Edits to a minibinder against a Bdellovibrionales winged helix protein

The target is a winged helix DNA-binding domain-containing protein from unclassified Bdellovibrionales, and the sequence used may be one domain of it. Its site is mostly helical and combines nonpolar patches with many basic side chains.

Target sequence: MGQMEFDRIIHQPVRTRIVAFLAKHGPTDYVTLRDQLGLSDGHMTTHMRELIGAEYVRFEKEFVDNKKPRTTYKLNATGRKRFAAYREVLKKLVEDRTNRRAEAV

Starting binder, a helical minibinder of 88 residues: MSLEERAIEEFRDLMEELAEEVEEGATKEEIREIADQASAVRNYFQIEQLDNEPDGSSSSSVSTFFSAVDDITKEFEKGVEKRQEKLA

Co-folded model of the target and the binder:
Amino acid sequence: MGQMEFDRIIHQPVRTRIVAFLAKHGPTDYVTLRDQLGLSDGHMTTHMRELIGAEYVRFEKEFVDNKKPRTTYKLNATGRKRFAAYREVLKKLVEDRTNRRAEAV
Amino acid sequence: MSLEERAIEEFRDLMEELAEEVEEGATKEEIREIADQASAVRNYFQIEQLDNEPDGSSSSSVSTFFSAVDDITKEFEKGVEKRQEKLA
Repeated sequence: MGQMEFDRIIHQPVRTRIVAFLAKHGPTDYVTLRDQLGLSDGHMTTHMRELIGAEYVRFEKEFVDNKKPRTTYKLNATGRKRFAAYREVLKKLVEDRTNRRAEAV
Repeated sequence: MSLEERAIEEFRDLMEELAEEVEEGATKEEIREIADQASAVRNYFQIEQLDNEPDGSSSSSVSTFFSAVDDITKEFEKGVEKRQEKLA
């Protein structure tokens, strides 16, 4: 486990962006998340299902007085911990590789 | 050379290595390991972009990074398609 192991749920470009956005901004509705990340509905649905199935993300449906049923997504405590660990793995890899490349020259 | 410039060069080198391994018939695990490292470089800067998103960091350097990554990825995909057509 101490080697270069990536969280396979998060280590996908679309899922990385979803998790990072939720970690920074907190609970976010479907439309805002999709539009902010520039994702198609298909990419949203596919990758969100993976995150919910892994229990990193939870959703709630809310009904607002005026006709605004909306789905809100948020990162679970597990998802936050896994993302923090994932960021550390990425940081170490990028720093190690760019430093090695400079030295090899 | 800035961190972004070094990262672009590292991403390019990883994608070139990946293309070579695909042509050499490397195992799925070997290909995956290289692809994972290339993805890690890209994902690191995706996270950095989101963290600095009101203006981006020095927005031009992050923009330059993703432009280069996109170009390199397209070149890789073209190369793989050509090689797979020859093998089929």

At the start, the binder's second helix runs from target Phe6 and His11 toward target Lys24 and Arg87, while its first helix lies against target Arg97, Thr98 and Arg101. All structures and outcomes here reflect a computational model's view of the interface, and none is a laboratory measurement. Each candidate is made from and compared with the parent sequence, the best design up to that point. Edited positions always belong to the binder.

1. With asparagine in place of Glu33, glutamine in place of Asp36 and leucine in place of Val41, predicted binding is stronger than for the starting sequence. Gln36 gives up a salt bridge to target Arg8 but keeps a backbone hydrogen bond with target His11. The longer Leu41 packs on target Val94, which valine only grazes, and position 33 has no steady contact in either form. The added nonpolar contact may contribute, and all three edits pass into the parent sequence.

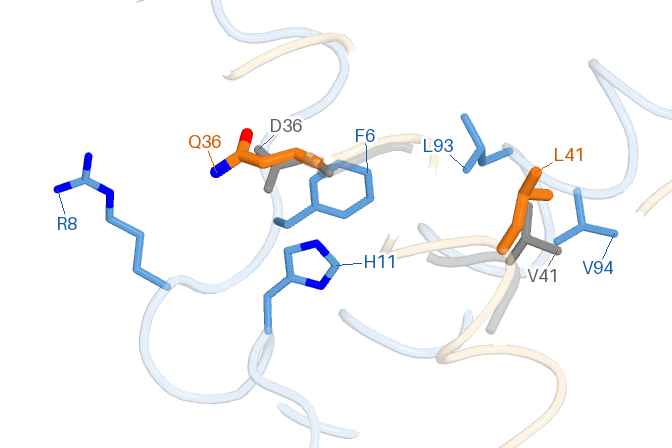
Glutamine in place of Asp36 and leucine in place of Val41 near target Phe6, Arg8, His11 and Val94, with old side chains gray, new ones orange and target residues blue. Dashes in these pictures mark polar contacts in a single prediction; the description keeps to bonds found in a majority of the models.

2. In terms of predicted binding, tryptophan in place of Arg6 makes the binder far inferior to the parent sequence. The ring lies against target Val94, Arg97, Thr98 and Arg101, but arginine's hydrogen bond to the target Thr98 backbone is gone. Binder Leu3, Glu9 and Leu41 also lose contacts, suggesting that the bulky ring displaces its neighbors.

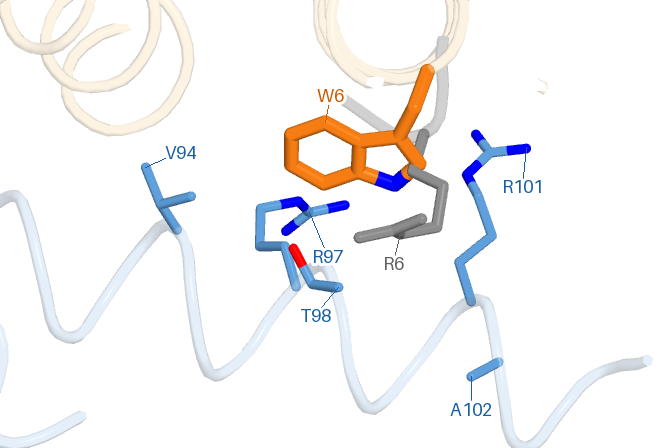
Tryptophan in place of Arg6, with target Val94, Arg97, Thr98 and Arg101.

3. If we introduce asparagine in place of Arg6, tyrosine in place of Glu10 and glutamine in place of Arg32, we see looser predicted binding. Asn6 touches target Thr98 without the hydrogen bond, and position 32 stays out of contact. Tyr10 packs on target Leu93 and Arg97 but cannot replace glutamate's salt bridges to target Arg97 and Arg101. The loss of charge pairing is a plausible cause.

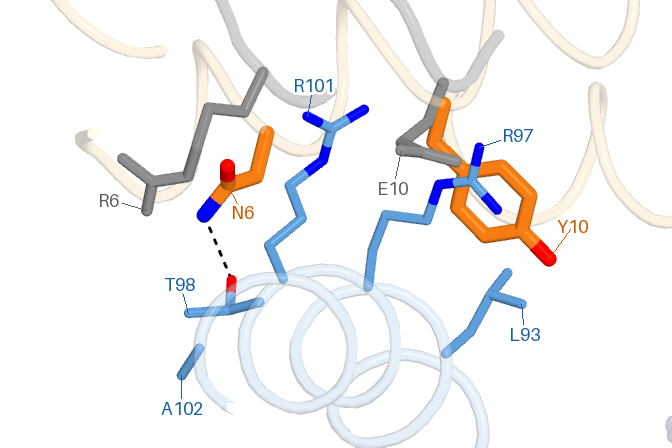
Tyrosine in place of Glu10 and asparagine in place of Arg6, with target Leu93, Arg97, Thr98 and Arg101.

4. Introduced into the binder, phenylalanine in place of Leu3 and methionine in place of Gln36 lower the predicted affinity. Phe3 adds packing on target Val94, Met36 adds packing on target His11, and the earlier contacts persist. The contacts do not explain the decline.

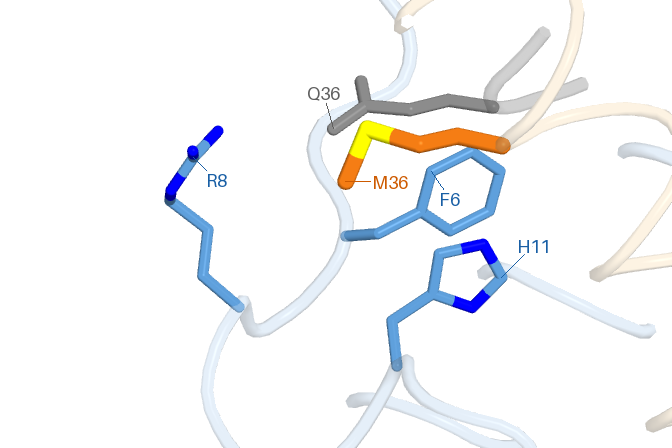
Methionine in place of Gln36, with target Phe6, Arg8 and His11.

5. When lysine in place of Ala40, aspartate in place of Leu41 and phenylalanine in place of Tyr44 are modeled, the complex is greatly destabilized. The binder has no reliable placement, so new contacts cannot be read. In the parent sequence these positions touch target Phe6, Leu90, Lys91 and Val94, a largely nonpolar surface where burying two new charges is probably costly.

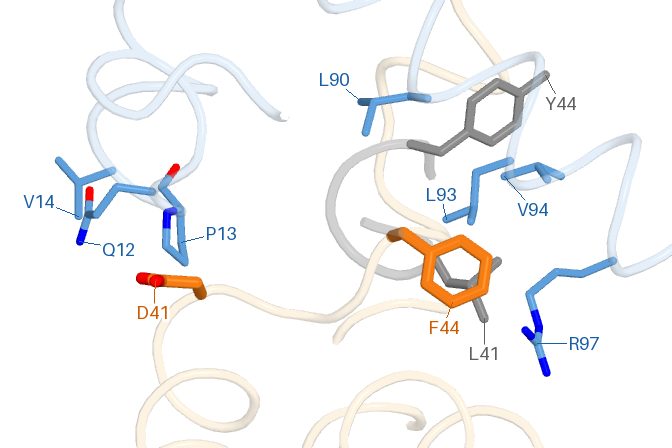
Phenylalanine in place of Tyr44 and aspartate in place of Leu41, laid onto the parent's pose near target Leu90, Leu93 and Val94.

6. With glutamine in place of Asp13 and alanine in place of Asp51, predicted binding is weaker than for the parent sequence. Position 13 loses its salt bridge to target Arg101, and position 51 loses its own to target Arg87 while keeping a backbone hydrogen bond with target Lys24. Either lost charge pair could account for the result.

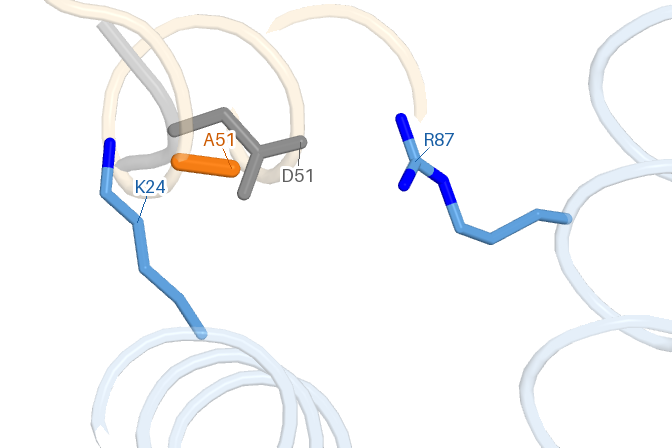
Alanine in place of Asp51, with target Lys24 and Arg87.

7. Leucine in place of Ala7, glycine in place of Asp13 and leucine in place of Ala40 make the binder inferior to the parent sequence in predicted binding. Leu7 reaches target Val94, and Leu40 extends from target Phe6 into the surrounding pocket. However, the salt bridge from position 13 to target Arg101 disappears, and binder Leu3 and Arg6 leave target Thr98. Glycine also tends to weaken helices, so losses along the first helix may outweigh the new packing.

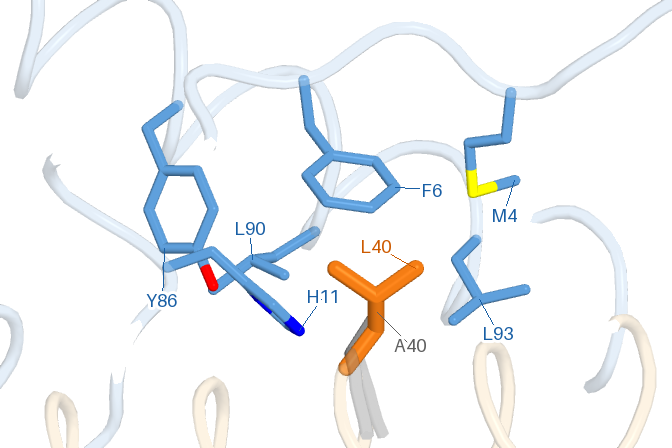
Leucine in place of Ala40, with target Met4, Phe6, His11, Tyr86, Leu90 and Leu93.

8. If we introduce glutamate in place of Leu14 and leucine in place of Tyr44, the model shows tighter binding. Position 14 trades packing on target Arg97 for a salt bridge to target Arg101, while Leu44 keeps tyrosine's contacts with target Leu90, Lys91 and Val94. The pose shifts: the first helix releases target Thr98, binder Glu17 and Glu21 pair with target Arg101 and Arg97 respectively, and binder Leu18 packs on the latter. This alignment of acids with arginines may explain the gain, and both edits are carried forward.

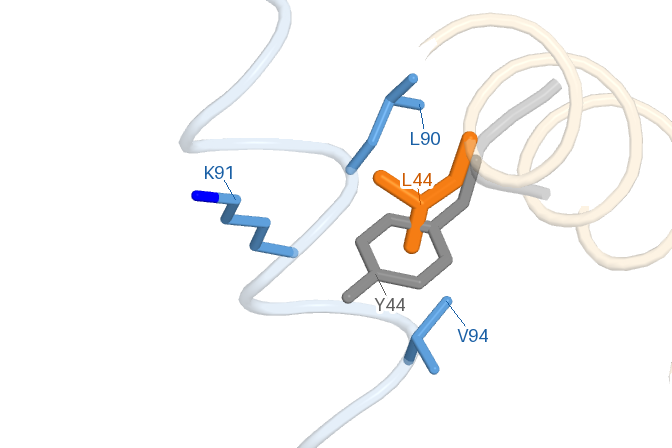
Leucine in place of Tyr44, with target Leu90, Lys91 and Val94.

9. Together, methionine in place of Gln37, alanine in place of Val62 and isoleucine in place of Phe66 give a severely compromised predicted affinity. Met37 packs on target Leu93 and Arg97 but lacks glutamine's hydrogen bond to that arginine, which also loses binder Leu18 and Glu21. Ile66 forfeits the ring's packing on target Arg17 and Leu37, and Ala62 loses only a marginal contact. Two separate parts of the interface thus appear to loosen.

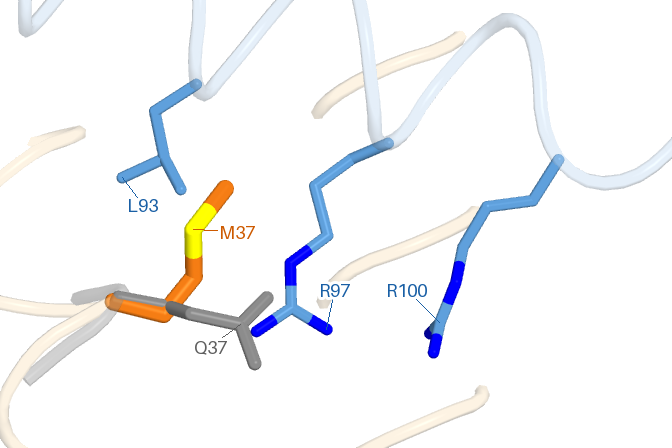
Methionine in place of Gln37, with target Leu93, Arg97 and Arg100.

10. When glutamate in place of Leu41, tryptophan in place of Ile47 and asparagine in place of Glu53 are modeled, the complex is strongly destabilized. No dependable pose emerges. In the parent sequence, position 53 has a backbone hydrogen bond with target Lys24. An acid beside target Val94, or an oversized ring where isoleucine meets target Thr16 and Phe83, could be responsible.

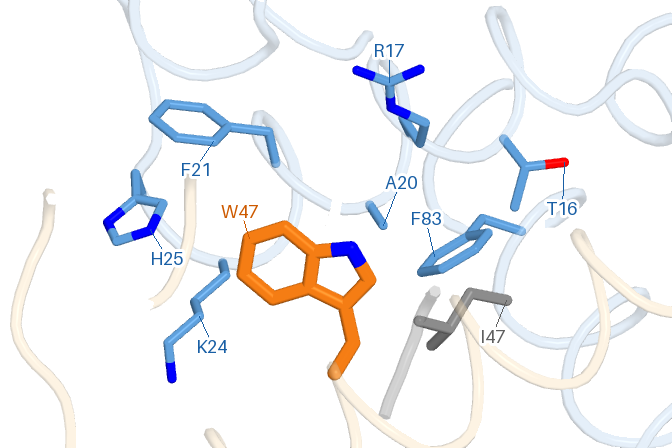
Tryptophan in place of Ile47, with target Thr16, Ala20 and Phe83.

11. With threonine in place of Asn43 and aspartate in place of Leu44, predicted binding is much weaker than for the parent sequence. Thr43 packs nearby but loses asparagine's hydrogen bonds to target His11, Thr16 and Tyr86. Asp44 leaves target Leu90 and Lys91 and rests a charge against target Val94. Both the broken polar network and the misplaced acid are likely liabilities.

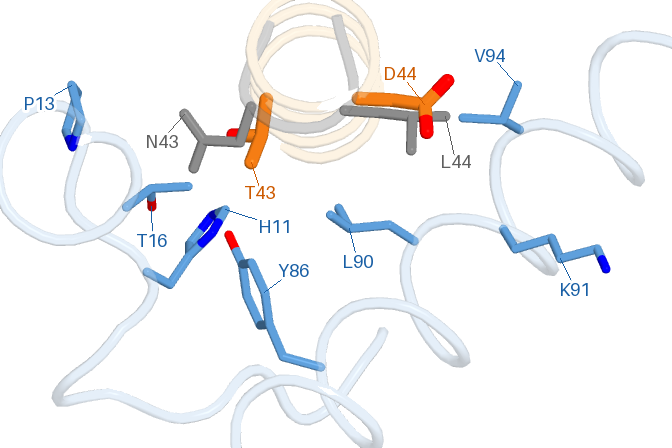
Threonine in place of Asn43 and aspartate in place of Leu44, with target His11, Thr16, Tyr86, Leu90 and Val94.

12. In terms of predicted binding, leucine in place of Ala40 makes the binder superior to the parent sequence. Alanine here touches only target Leu93, whereas leucine fills the pocket lined by target Met4, Phe6, His11, Tyr86 and Leu90. Binder Ser39 and Asn43 gain hydrogen bonds with target His11, although Leu41 and Leu44 leave target Val94. Made alone, the edit earns the credit and is kept, which suggests that its companion edits or the earlier pose masked it in candidate 7.

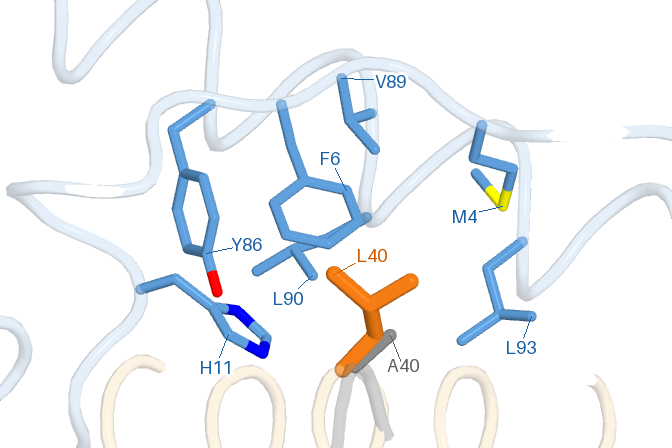
Leucine in place of Ala40, with target Met4, Phe6, His11, Tyr86 and Leu90.

13. If we introduce alanine in place of Ser59, predicted binding holds about steady. Serine packs on target Asp35 and Gln36, while alanine just brushes the aspartate. This peripheral contact seems to matter little, and the parent sequence is retained.

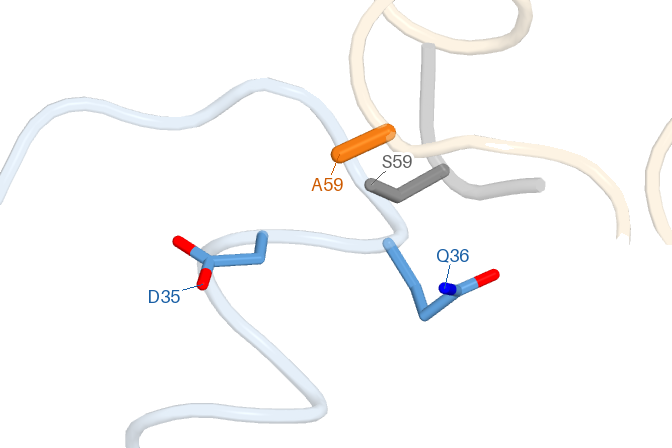
Alanine in place of Ser59, with target Asp35 and Gln36.

14. Introduced together, glutamate in place of Leu40, isoleucine in place of Asp51 and leucine in place of Phe66 reduce the predicted affinity. Glu40 keeps only target Leu90 from the pocket. Ile51 exchanges the salt bridge to target Arg87 for packing on target Lys24, Phe83 and Arg87, and Leu66 preserves the ring's contacts. The vacated pocket is the likeliest cause, given candidate 12.

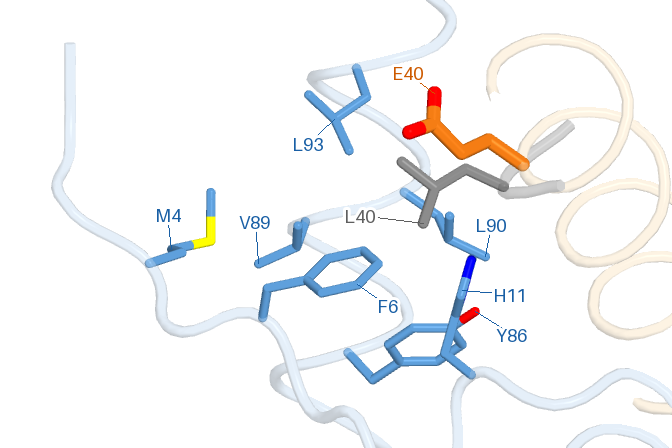
Glutamate in place of Leu40, with target Met4, Phe6, His11, Tyr86 and Leu90.

15. When leucine in place of Glu14, lysine in place of Glu17 and isoleucine in place of Leu18 are modeled, the complex is greatly destabilized. Both salt bridges to target Arg101 vanish, and Ile18 and binder Glu21 lose target Arg97. Leu14 and binder Glu10 take up that arginine, as in the starting design, but apparently do not compensate.

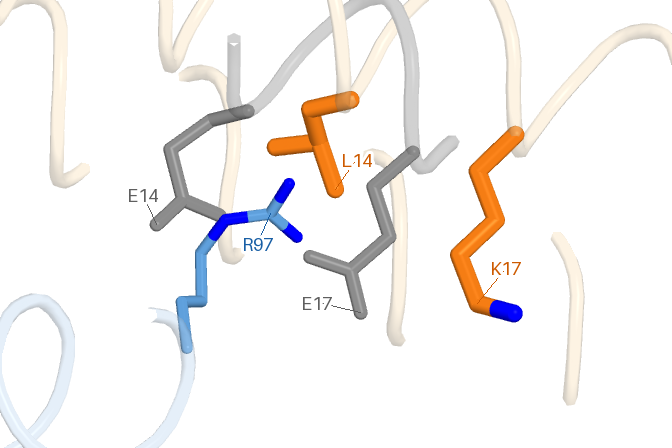
Leucine in place of Glu14 and lysine in place of Glu17 near target Arg97, with the old binder laid onto the new pose.

16. With aspartate in place of Glu14, arginine in place of Glu17 and phenylalanine in place of Ile47, predicted binding is far weaker than for the parent sequence. Positions 14 and 17 both lose their salt bridges to target Arg101, and the new arginine may be repelled by that basic surface. Phe47 adds packing on target Ala20 and Arg87, which does not rescue the candidate.

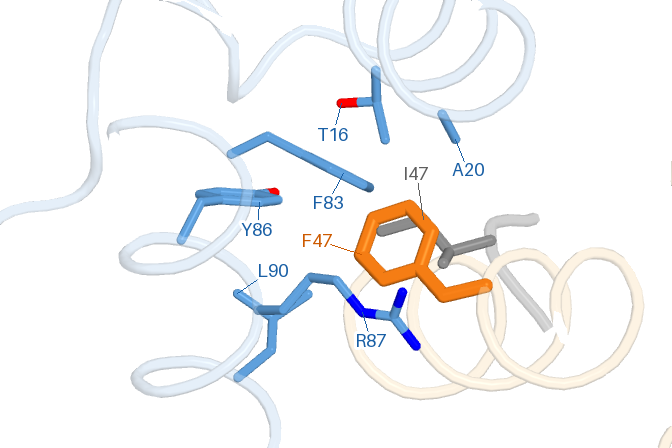
Phenylalanine in place of Ile47, with target Thr16, Ala20, Phe83, Tyr86 and Arg87.

17. In predicted binding, aspartate in place of Glu14, asparagine in place of Asp51 and leucine in place of Phe66 leave the binder far inferior to the parent sequence. Asp14 pairs with target Arg97 and Arg101, but binder Leu18, Glu21 and Gln37 lose interactions with target Arg97. Asn51 lacks the salt bridge to target Arg87, and Leu66 this time has no steady contact. The shorter acid may shift the first helix, though no edit is isolated.

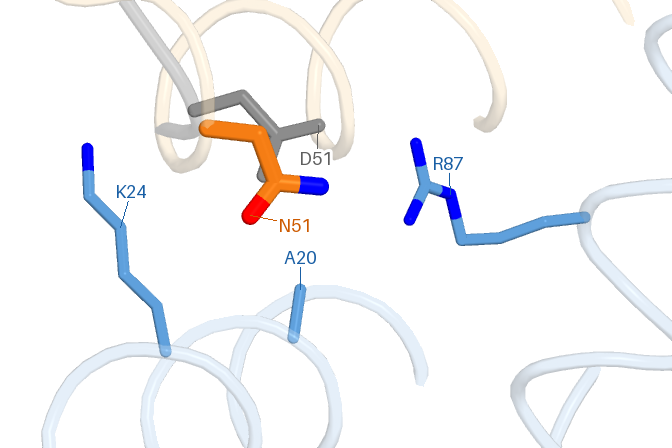
Asparagine in place of Asp51, with target Ala20, Lys24 and Arg87.

18. If we introduce tyrosine in place of Leu44, serine in place of Gln46 and arginine in place of Glu53, we see tighter predicted binding. The restored Tyr44 spans target Leu90 and Val94, where leucine now reaches only the former. Ser46 keeps a hydrogen bond to target Arg17 but loses one to the target Pro13 backbone. Arg53 exchanges a backbone hydrogen bond with target Lys24 for a hydrogen bond to target Gln36. Wider nonpolar coverage or the new loop contact may help, and all three edits are adopted.

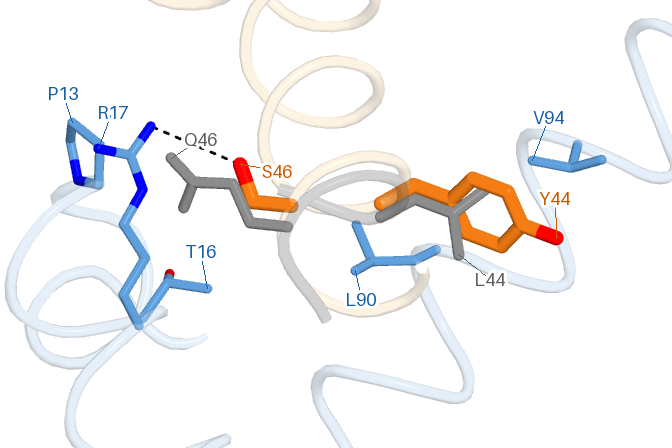
Serine in place of Gln46 and tyrosine in place of Leu44, with target Pro13, Arg17, Leu90 and Val94.

19. Introduced into the binder, arginine in place of Gln36, phenylalanine in place of Tyr44 and methionine in place of Asp51 leave the predicted affinity roughly conserved. Arg36 still packs on target Phe6, and Phe44 on target Leu90 and Val94. Met51 packs on target Ala20, Lys24 and Phe83, perhaps offsetting the lost salt bridge to target Arg87. The parent sequence is unchanged.

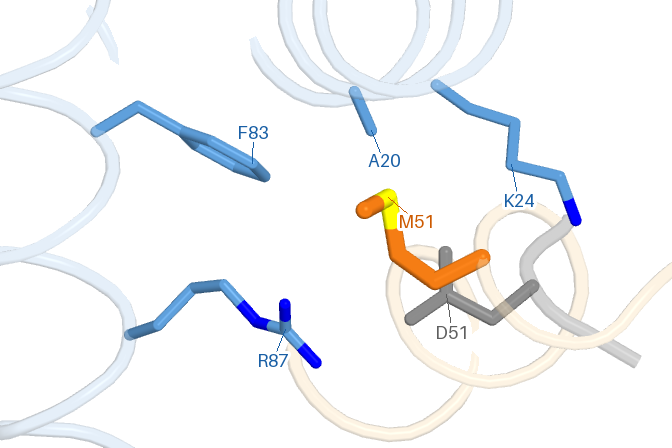
Methionine in place of Asp51, with target Ala20, Lys24, Phe83 and Arg87.

Candidate 18 is the best design overall, with a confidently modeled interface and predicted binding far stronger than at the start. It differs from the starting binder by Glu14, Asn33, Gln36, Leu40, Leu41, Ser46 and Arg53.

Final sequence: MSLEERAIEEFRDEMEELAEEVEEGATKEEIRNIAQQASLLRNYFSIEQLDNRPDGSSSSSVSTFFSAVDDITKEFEKGVEKRQEKLA

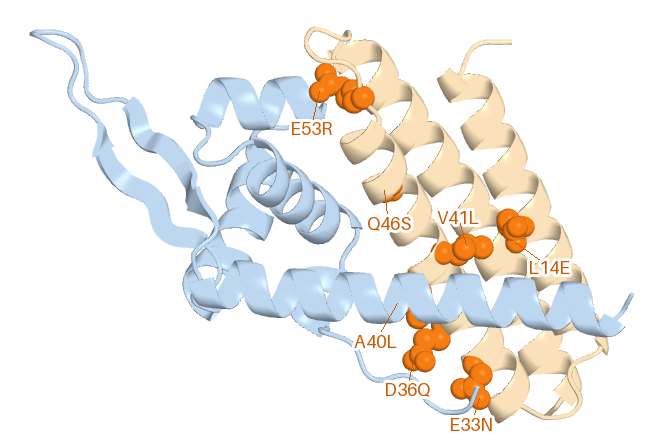
The whole final complex, with the target pale blue, the binder pale orange and side chains that differ from the start as orange spheres.

The predictions favor a second helix that places leucine at position 40 in the pocket around target Phe6, Tyr86 and Leu90, the only gain traced to a single edit. Beside it, they favor Asn43 for hydrogen bonds to target His11, Thr16 and Tyr86, a large uncharged side chain at 44 over target Leu90 and Val94, and isoleucine at 47 against target Thr16 and Phe83. On the first helix, glutamates at 14, 17 and 21 suit target Arg97 and Arg101, supported by binder Leu18 and Gln37. Phe66 supplies packing on target Arg17. Position 59 tolerates alanine, and position 51 appears to accept either aspartate or methionine.

Though most of the evidence comes from combined edits, the predictions argue against charges at 40, 41 or 44, a basic residue at 17, shortening Glu14, aromatic rings at 47, and giving up the hydrogen bonds of Gln37 or Asn43.